The target was an eRF1 domain-containing protein from Haladaptatus pallidirubidus, possibly a single domain of it: MRTRLLGTYSVEYATVQGLHQLVEKADEQLLDAEQREGRKRLDEFYSRLRDGDLVAYSIEEVEQAIRFGAVDTVLIASTVPRNQRKDLETSVEQQGGDDYVIASDTERGSQFVNAFSGVGALLRFPVK

The starting binder was a nanobody, numbered here sequentially rather than by an antibody scheme: EVQLVESGGGTVQPGGSLRLSCEVSGTGFTIIHMGWDRQAPGKQRELVATITDDGSIYYADSVKGRFAISRDKDKNTVYLEMNNLKPEDTAVYYCDVGVERNGVVTRIHSWGQGTQVTVSS

Computed backbone of the complex, before any changes:
């Protein structure tokens, strides 16, 4: 059999598989970047707690901030039930905020769950 | 449809004053907050001032004491009086409005245009 025929078939098949793998790796890189940003936002959350400024914690305070359109970023622990998490994510994204899931099996994530029931927010302006 | 009409920008010398306004038009919504963001070249967008429906006012530290926000509820218009302007205030200013419709709060801001404020001699 002619080498060109086999080579053409192999290259076309490998190219399709190559494109598929490239898409998968891009998705993995986006997930890693989101996880890194989530950690930065959690560090910011703790910093604002120390200063008492532009921060909300507990579901009640976060929901009030959502009603005022004041949420810049919501942080949600992975232990929060999926339906509640989706509701919070949707509400915050509709007002232009970001949302990040916080892994609860880390030291900072465990503190977040224990101290705040796994929900907190960075605010654009105070809500009273 | 919610639409924003901004005005009042320009060029002024340091120490000067400008007044920005933003009229919100449309039907079927309740305004939750009104205010301004700004973005200088090469910098991140920052909140300048906001007023909520209950009348509470917030200013960024960099403008506190020099800027005054107010609103006219009858005209759905928010104003920013900018006094004692400094070169650091040079930026594009964007009207930023939160509205509620059918229980959903969304944020509307002027897309891509904004109002240029330039403070230079």
């Amino acid at each position: 059999m002619r080498t060109r025929l086999l080579g053409t078939y192999s290259v076309e098949y490998a190219t399709v598989q190559g494109l598929h793998q490239l898409v998968e790796k891009a998705d993995e890189q986006l997930l890693d970047a989101e996880q890194r940003e989530g950690r930065k936002r959690l560090d910011e959350f703790y910093s604002r707690l120390r200063d008492g400024d532009l921060v909300a914690y507990s579901i009640e305070e976060v929901e009030q901030a959502i009603r005022f359109g004041a949420v810049d970023t919501v942080l949600i622990a992975s232990t929060v039930p999926r339906n509640q998490r989706k509701d919070l994510e949707t509400s915050v994204e509709q007002q232009g905020g970001d949302d990040y899931v916080i892994a609860s099996d880390t030291e900072r994530g465990s503190q977040f769950v224990n101290a705040f029931s796994g929900v907190g927010a960075l605010l654009r302006f105070p809500v009273k | 449809e919610v639409q924003l009409v901004e005005s009042g920008g320009g060029t002024v010398q340091p120490g000067g004053s400008l007044r920005l306004s933003c009229e919100v038009s449309g039907t079927g919504f309740t305004i939750i907050h009104m205010g301004w963001d700004r973005q200088a070249p090469g910098k991140q967008r920052e909140l300048v001032a906001t007023i909520t429906d209950d009348g509470s006012i917030y200013y960024a530290d960099s403008v506190k004491g020099r800027f005054a926000i107010s609103r006219d509820k009858d005209k759905n218009t928010v104003y920013l009086e900018m006094n004692n302007l400094k070169p650091e205030d040079t930026a594009v200013y964007y009207c930023d409005v939160g509205v509620e419709r059918n229980g959903v709060v969304t944020r509307i801001h002027s897309w891509g245009q904004g109002t240029q404020v330039t403070v230079s001699s």

The site combined target helices carrying R67, F68, Q94 and Q95 with loops carrying G69, R124, F125 and P126. The binder's CDR1 lay against target F68 and G69, CDR2 covered F125 and P126, and CDR3 reached R67, Q94, Q95 and R124. Every structure and every effect on binding below was computed, not measured.

## Candidate 1: T52->S + V104->I

Binder T52, in CDR2, rested on target F125, while V104, in CDR3, grazed target Q94. The candidate ranked higher and became the incumbent. S52 met target F68, and I104 settled against Q94. Binder H33 traded target F125 for F68 and a hydrogen bond to Q95, binder I32 gained target R67, and binder R107 lost its packing against target R124. Better seating around the helices may explain the gain, though neither mutation was isolated.

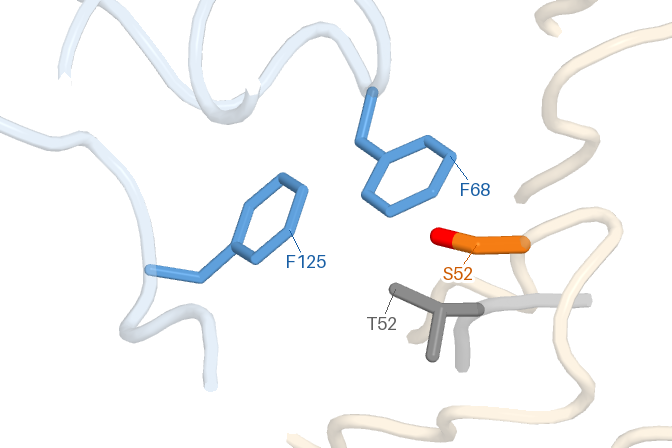
T52->S beside target F68 and F125, with the old side chain gray, the new one orange and target residues blue. The close-ups each come from a single predicted structure, whose polar contacts are dashed; the text counts only contacts that most of the models share.

## Candidate 2: S52->N + Y58->G

In CDR2, S52 touched target F68, and Y58 lay across target F125 and P126. The modelled interface deteriorated sharply, and the binder could not be placed reliably. Losing the aromatic ring was a plausible cause, although N52 may have contributed.

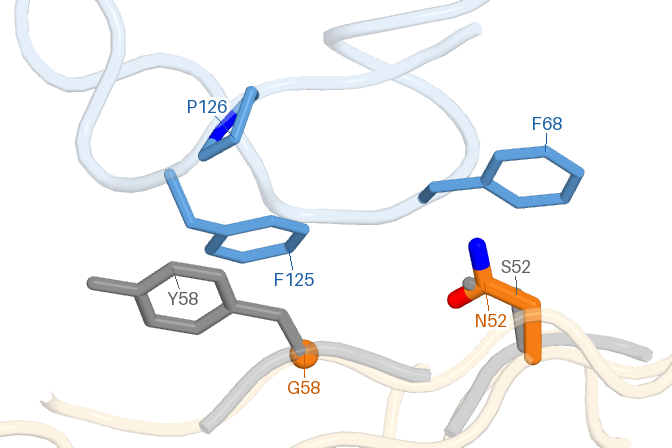
S52->N + Y58->G, overlaid on the incumbent's pose, with target F68, F125 and P126.

## Candidate 3: D54->Y + S56->N

CDR2 residue D54 contacted target F68, whereas S56 had no steady partner. The pair was predicted to be beneficial and was carried forward. Y54 kept the F68 contact, and N56 brushed target F68, V127 and K128. Binder D53 gained a salt bridge to target R67, and binder I104 moved from target Q94 to D87 and T90. Binder I32 left target F68, and binder D37 lost a salt bridge to target R124. Removing a charge beside a phenylalanine may have helped, but the two mutations shared the credit.

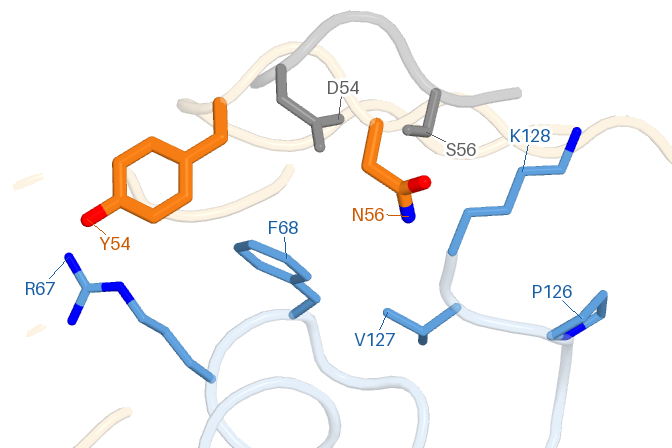
D54->Y + S56->N with target R67, F68, P126, V127 and K128.

## Candidate 4: Y58->V + I104->G

Binder Y58 covered target F125 and P126, and I104 leaned on target D87 and T90. This candidate ranked far lower, with no dependable binding geometry. Shrinking both side chains probably removed packing from two parts of the site at once.

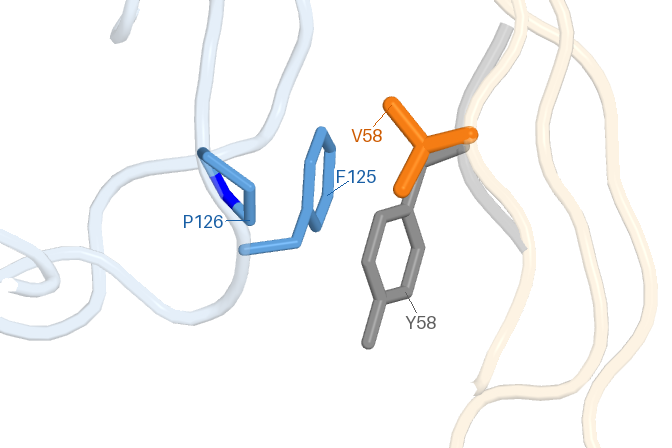
Y58->V, overlaid on the incumbent's pose, with target F125 and P126.

## Candidate 5: I32->T + I104->R

I32, in CDR1, lay against target R67, and I104 against target D87 and T90. The mutations were expected to reduce affinity greatly, and the binder's position became uncertain. Arginine might in principle have paired with D87, but losing two hydrophobic side chains perhaps cost more.

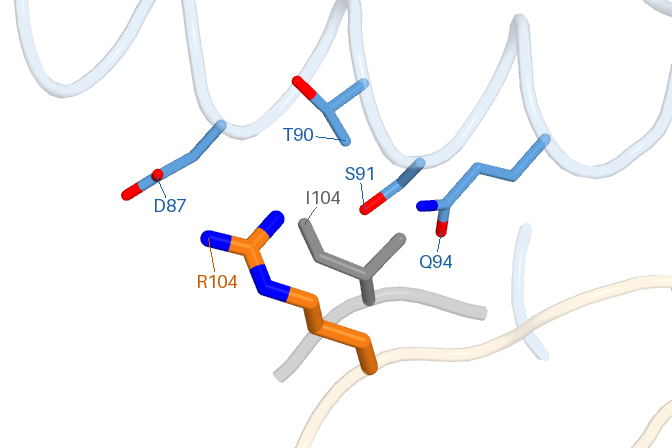
I104->R with target D87, T90, S91 and Q94.

## Candidate 6: E100->N

E100, in CDR3, formed a salt bridge with target R67. With this mutation alone, the modelled interaction got much weaker and no trustworthy arrangement emerged. Asparagine is shorter and neutral, which suggested that glutamate's charge, reach or both mattered.

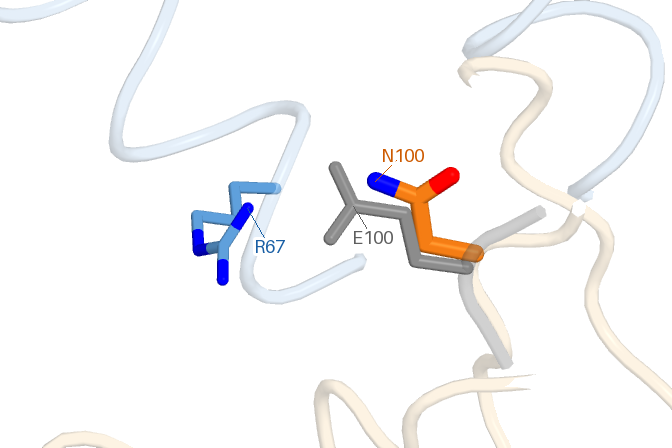
E100->N, overlaid on the incumbent's pose, with target R67.

## Candidate 7: T106->I

CDR3 residue T106 sat against target Q94. Its replacement was predicted to be strongly deleterious. I106 only skimmed Q94, binder I104 lost target D87 and T90, and the bridge from binder D53 to target R67 broke, although binder I32 regained target F68. The bulkier, nonpolar side chain may have suited the glutamine poorly and shifted the binder.

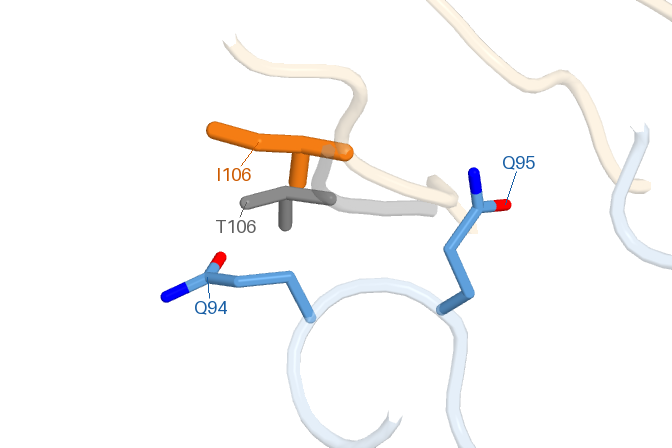
T106->I with target Q94 and Q95.

## Candidate 8: Y58->W

Binder Y58 rested on target F125 and P126. Tryptophan ranked far below the incumbent and left the docking unresolved. An aromatic ring alone was apparently insufficient, so tyrosine's size, shape or hydroxyl probably mattered.

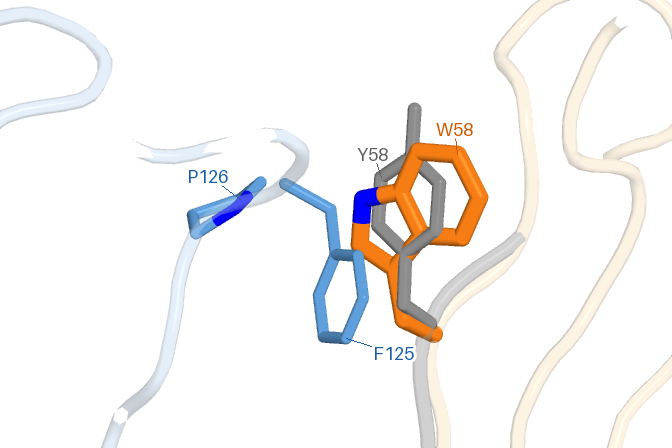
Y58->W, overlaid on the incumbent's pose, with target F125 and P126.

## Candidate 9: S52->D + Y58->G

Binder S52 met target F68, and Y58 met target F125 and P126. The modelled interaction became far weaker. D52 stayed against F68, but G58 scarcely reached F125. Binder D53 lost its bridge to target R67, while framework residue L47 gained target R124. Glycine presumably left the hydrophobic patch uncovered, and a charge beside F68 may have added a penalty.

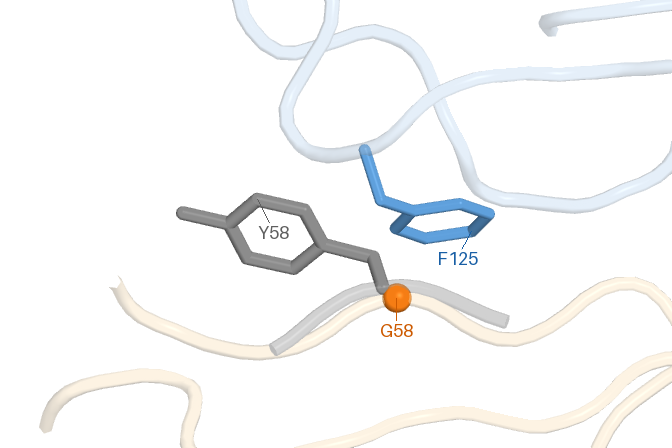
Y58->G near target F125, with the incumbent overlaid on the new pose.

## Candidate 10: V105->I

V105, in CDR3, touched target Q95 and hydrogen-bonded through its backbone to target S91. The modelled interface improved, making this the new incumbent. I105 kept both contacts and added target R67, whose aliphatic stem the extra carbon could plausibly reach. Target F68 gained contact with binder T50 and N56 but lost binder Y54.

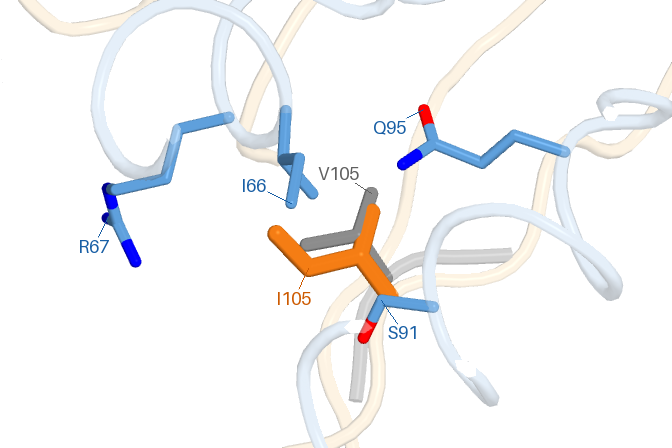
V105->I with target I66, R67, S91 and Q95.

## Candidate 11: N56->F

Binder N56 now lay against target F68. The mutation was predicted to be neutral, so the incumbent stayed. F56 contacted target F68 and V127, but binder T50 lost F68, and the gain and loss may have cancelled.

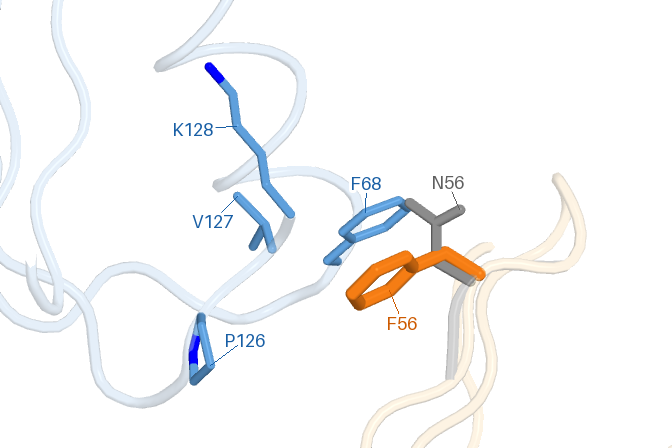
N56->F with target F68, P126, V127 and K128.

## Candidate 12: H33->Y + S52->F

H33, in CDR1, contacted target F68 and G69 and hydrogen-bonded to target Q95, while S52 also touched F68. The candidate ranked much lower and had no reliable placement. Two larger side chains probably crowded F68, and tyrosine may not have preserved the hydrogen bond.

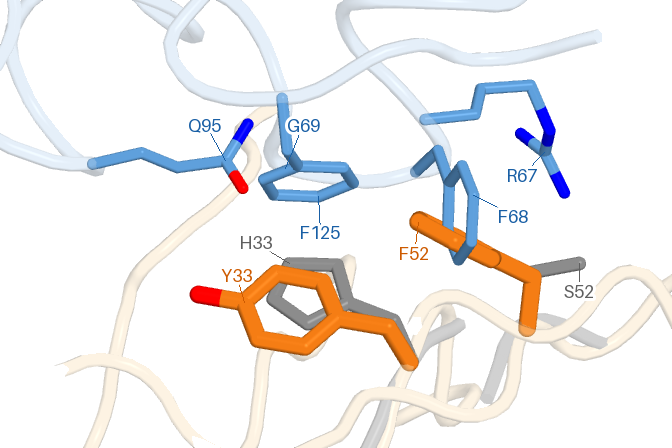
H33->Y + S52->F, overlaid on the incumbent's pose, with target R67, F68, G69, Q95 and F125.

## Candidate 13: I57->L + Y58->D

In CDR2, I57 made glancing contact with target F68, and Y58 covered target F125 and P126. A large loss of affinity was predicted, with no credible model of the complex. Aspartate facing a nonpolar patch seemed the likelier cause, though L57 was not tested alone.

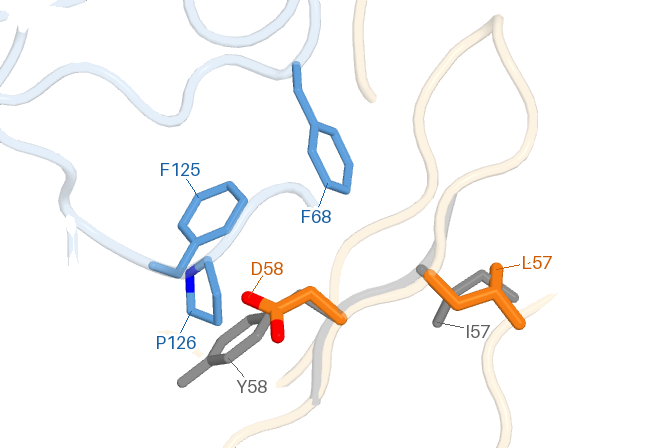
I57->L + Y58->D, overlaid on the incumbent's pose, with target F68, F125 and P126.

## Candidate 14: D53->Y + Y58->S

CDR2 residue D53 paired with target R67, while Y58 lay on target F125 and P126. The modelled interface deteriorated severely, leaving the binder's orientation in doubt. Removing either the salt bridge or the ring at position 58 could have been responsible.

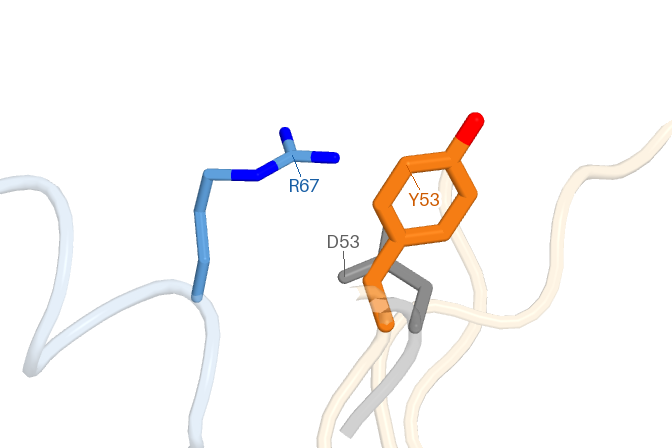
D53->Y, overlaid on the incumbent's pose, with target R67.

## Candidate 15: S52->L + Y58->G

Binder S52 adjoined target F68, and Y58 adjoined target F125 and P126. This pair ranked far lower, without a convincing bound structure. Glycine at 58 had now fared badly alongside polar, charged and hydrophobic residues at 52, implicating the missing tyrosine without clearing those partners.

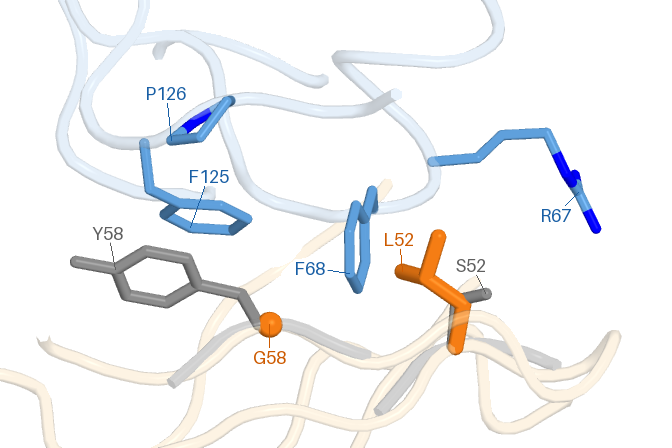
S52->L + Y58->G, overlaid on the incumbent's pose, with target R67, F68, F125 and P126.

## Candidate 16: N56->S + I108->V

Binder N56 touched target F68, while I108, in CDR3, had no lasting target contact. Together the mutations were predicted to be highly deleterious. S56 exchanged F68 for a hydrogen bond to the backbone of target P126, and V108 still lacked a steady partner. These contacts did not explain so large a drop.

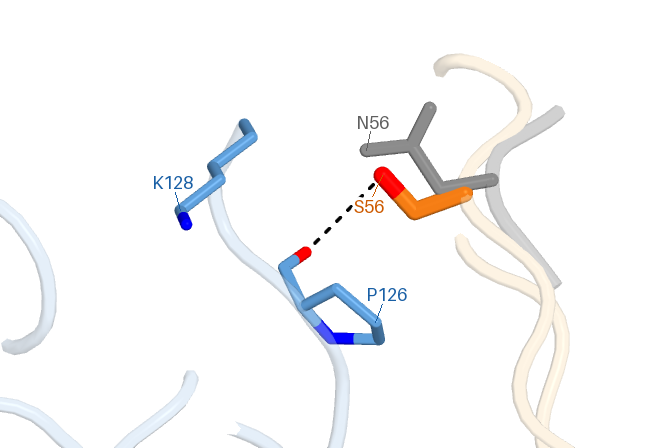
N56->S near target P126 and K128, with the incumbent overlaid on the new pose.

## Candidate 17: I32->D

Binder I32 rested against target R67. The modelled interaction weakened greatly, and no binding mode could be assigned with confidence. Despite the nearby positive charge, this position seemed to need nonpolar packing, consistent with the earlier threonine variant.

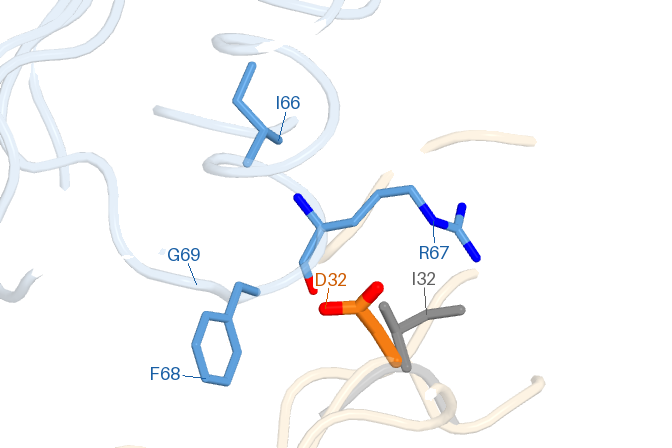
I32->D, overlaid on the incumbent's pose, with target I66, R67, F68 and G69.

## The final design

The best design carried T52->S + D54->Y + S56->N + V104->I + V105->I and ranked far above the start, with a confidently predicted interface: EVQLVESGGGTVQPGGSLRLSCEVSGTGFTIIHMGWDRQAPGKQRELVATISDYGNIYYADSVKGRFAISRDKDKNTVYLEMNNLKPEDTAVYYCDVGVERNGIITRIHSWGQGTQVTVSS

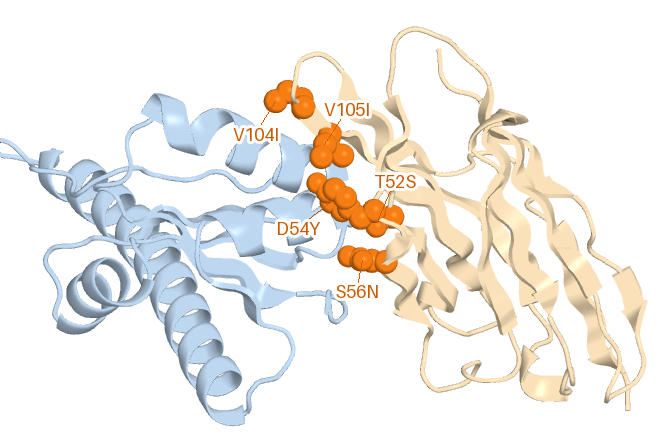
The final complex, with the target pale blue, the binder pale orange and side chains that differ from the start as orange spheres.

The predictions favored a binder that met target R67 with both charge and packing: acidic D53 and E100 for salt bridges, and hydrophobic I32 and I105 alongside. They favored binder Y58 over target F125 and P126, with binder L47 and T50 also covering F125. Target F68 was surrounded by binder H33, T50, a small S52 and N56, where phenylalanine was also tolerated. Along the target helix from D87 to Q95, the preferred CDR3 offered isoleucines at 104 and 105, a small polar T106, and hydrogen bonds from R107, which was never mutated.

Single mutations argued against an acid at binder position 32, a short neutral residue at 100, isoleucine at 106 and tryptophan at 58. Paired mutations cautioned, less conclusively, against small or acidic residues at 58, larger ones at 33 and 52, removing the acid at 53, glycine or arginine at 104, and serine at 56 together with valine at 108.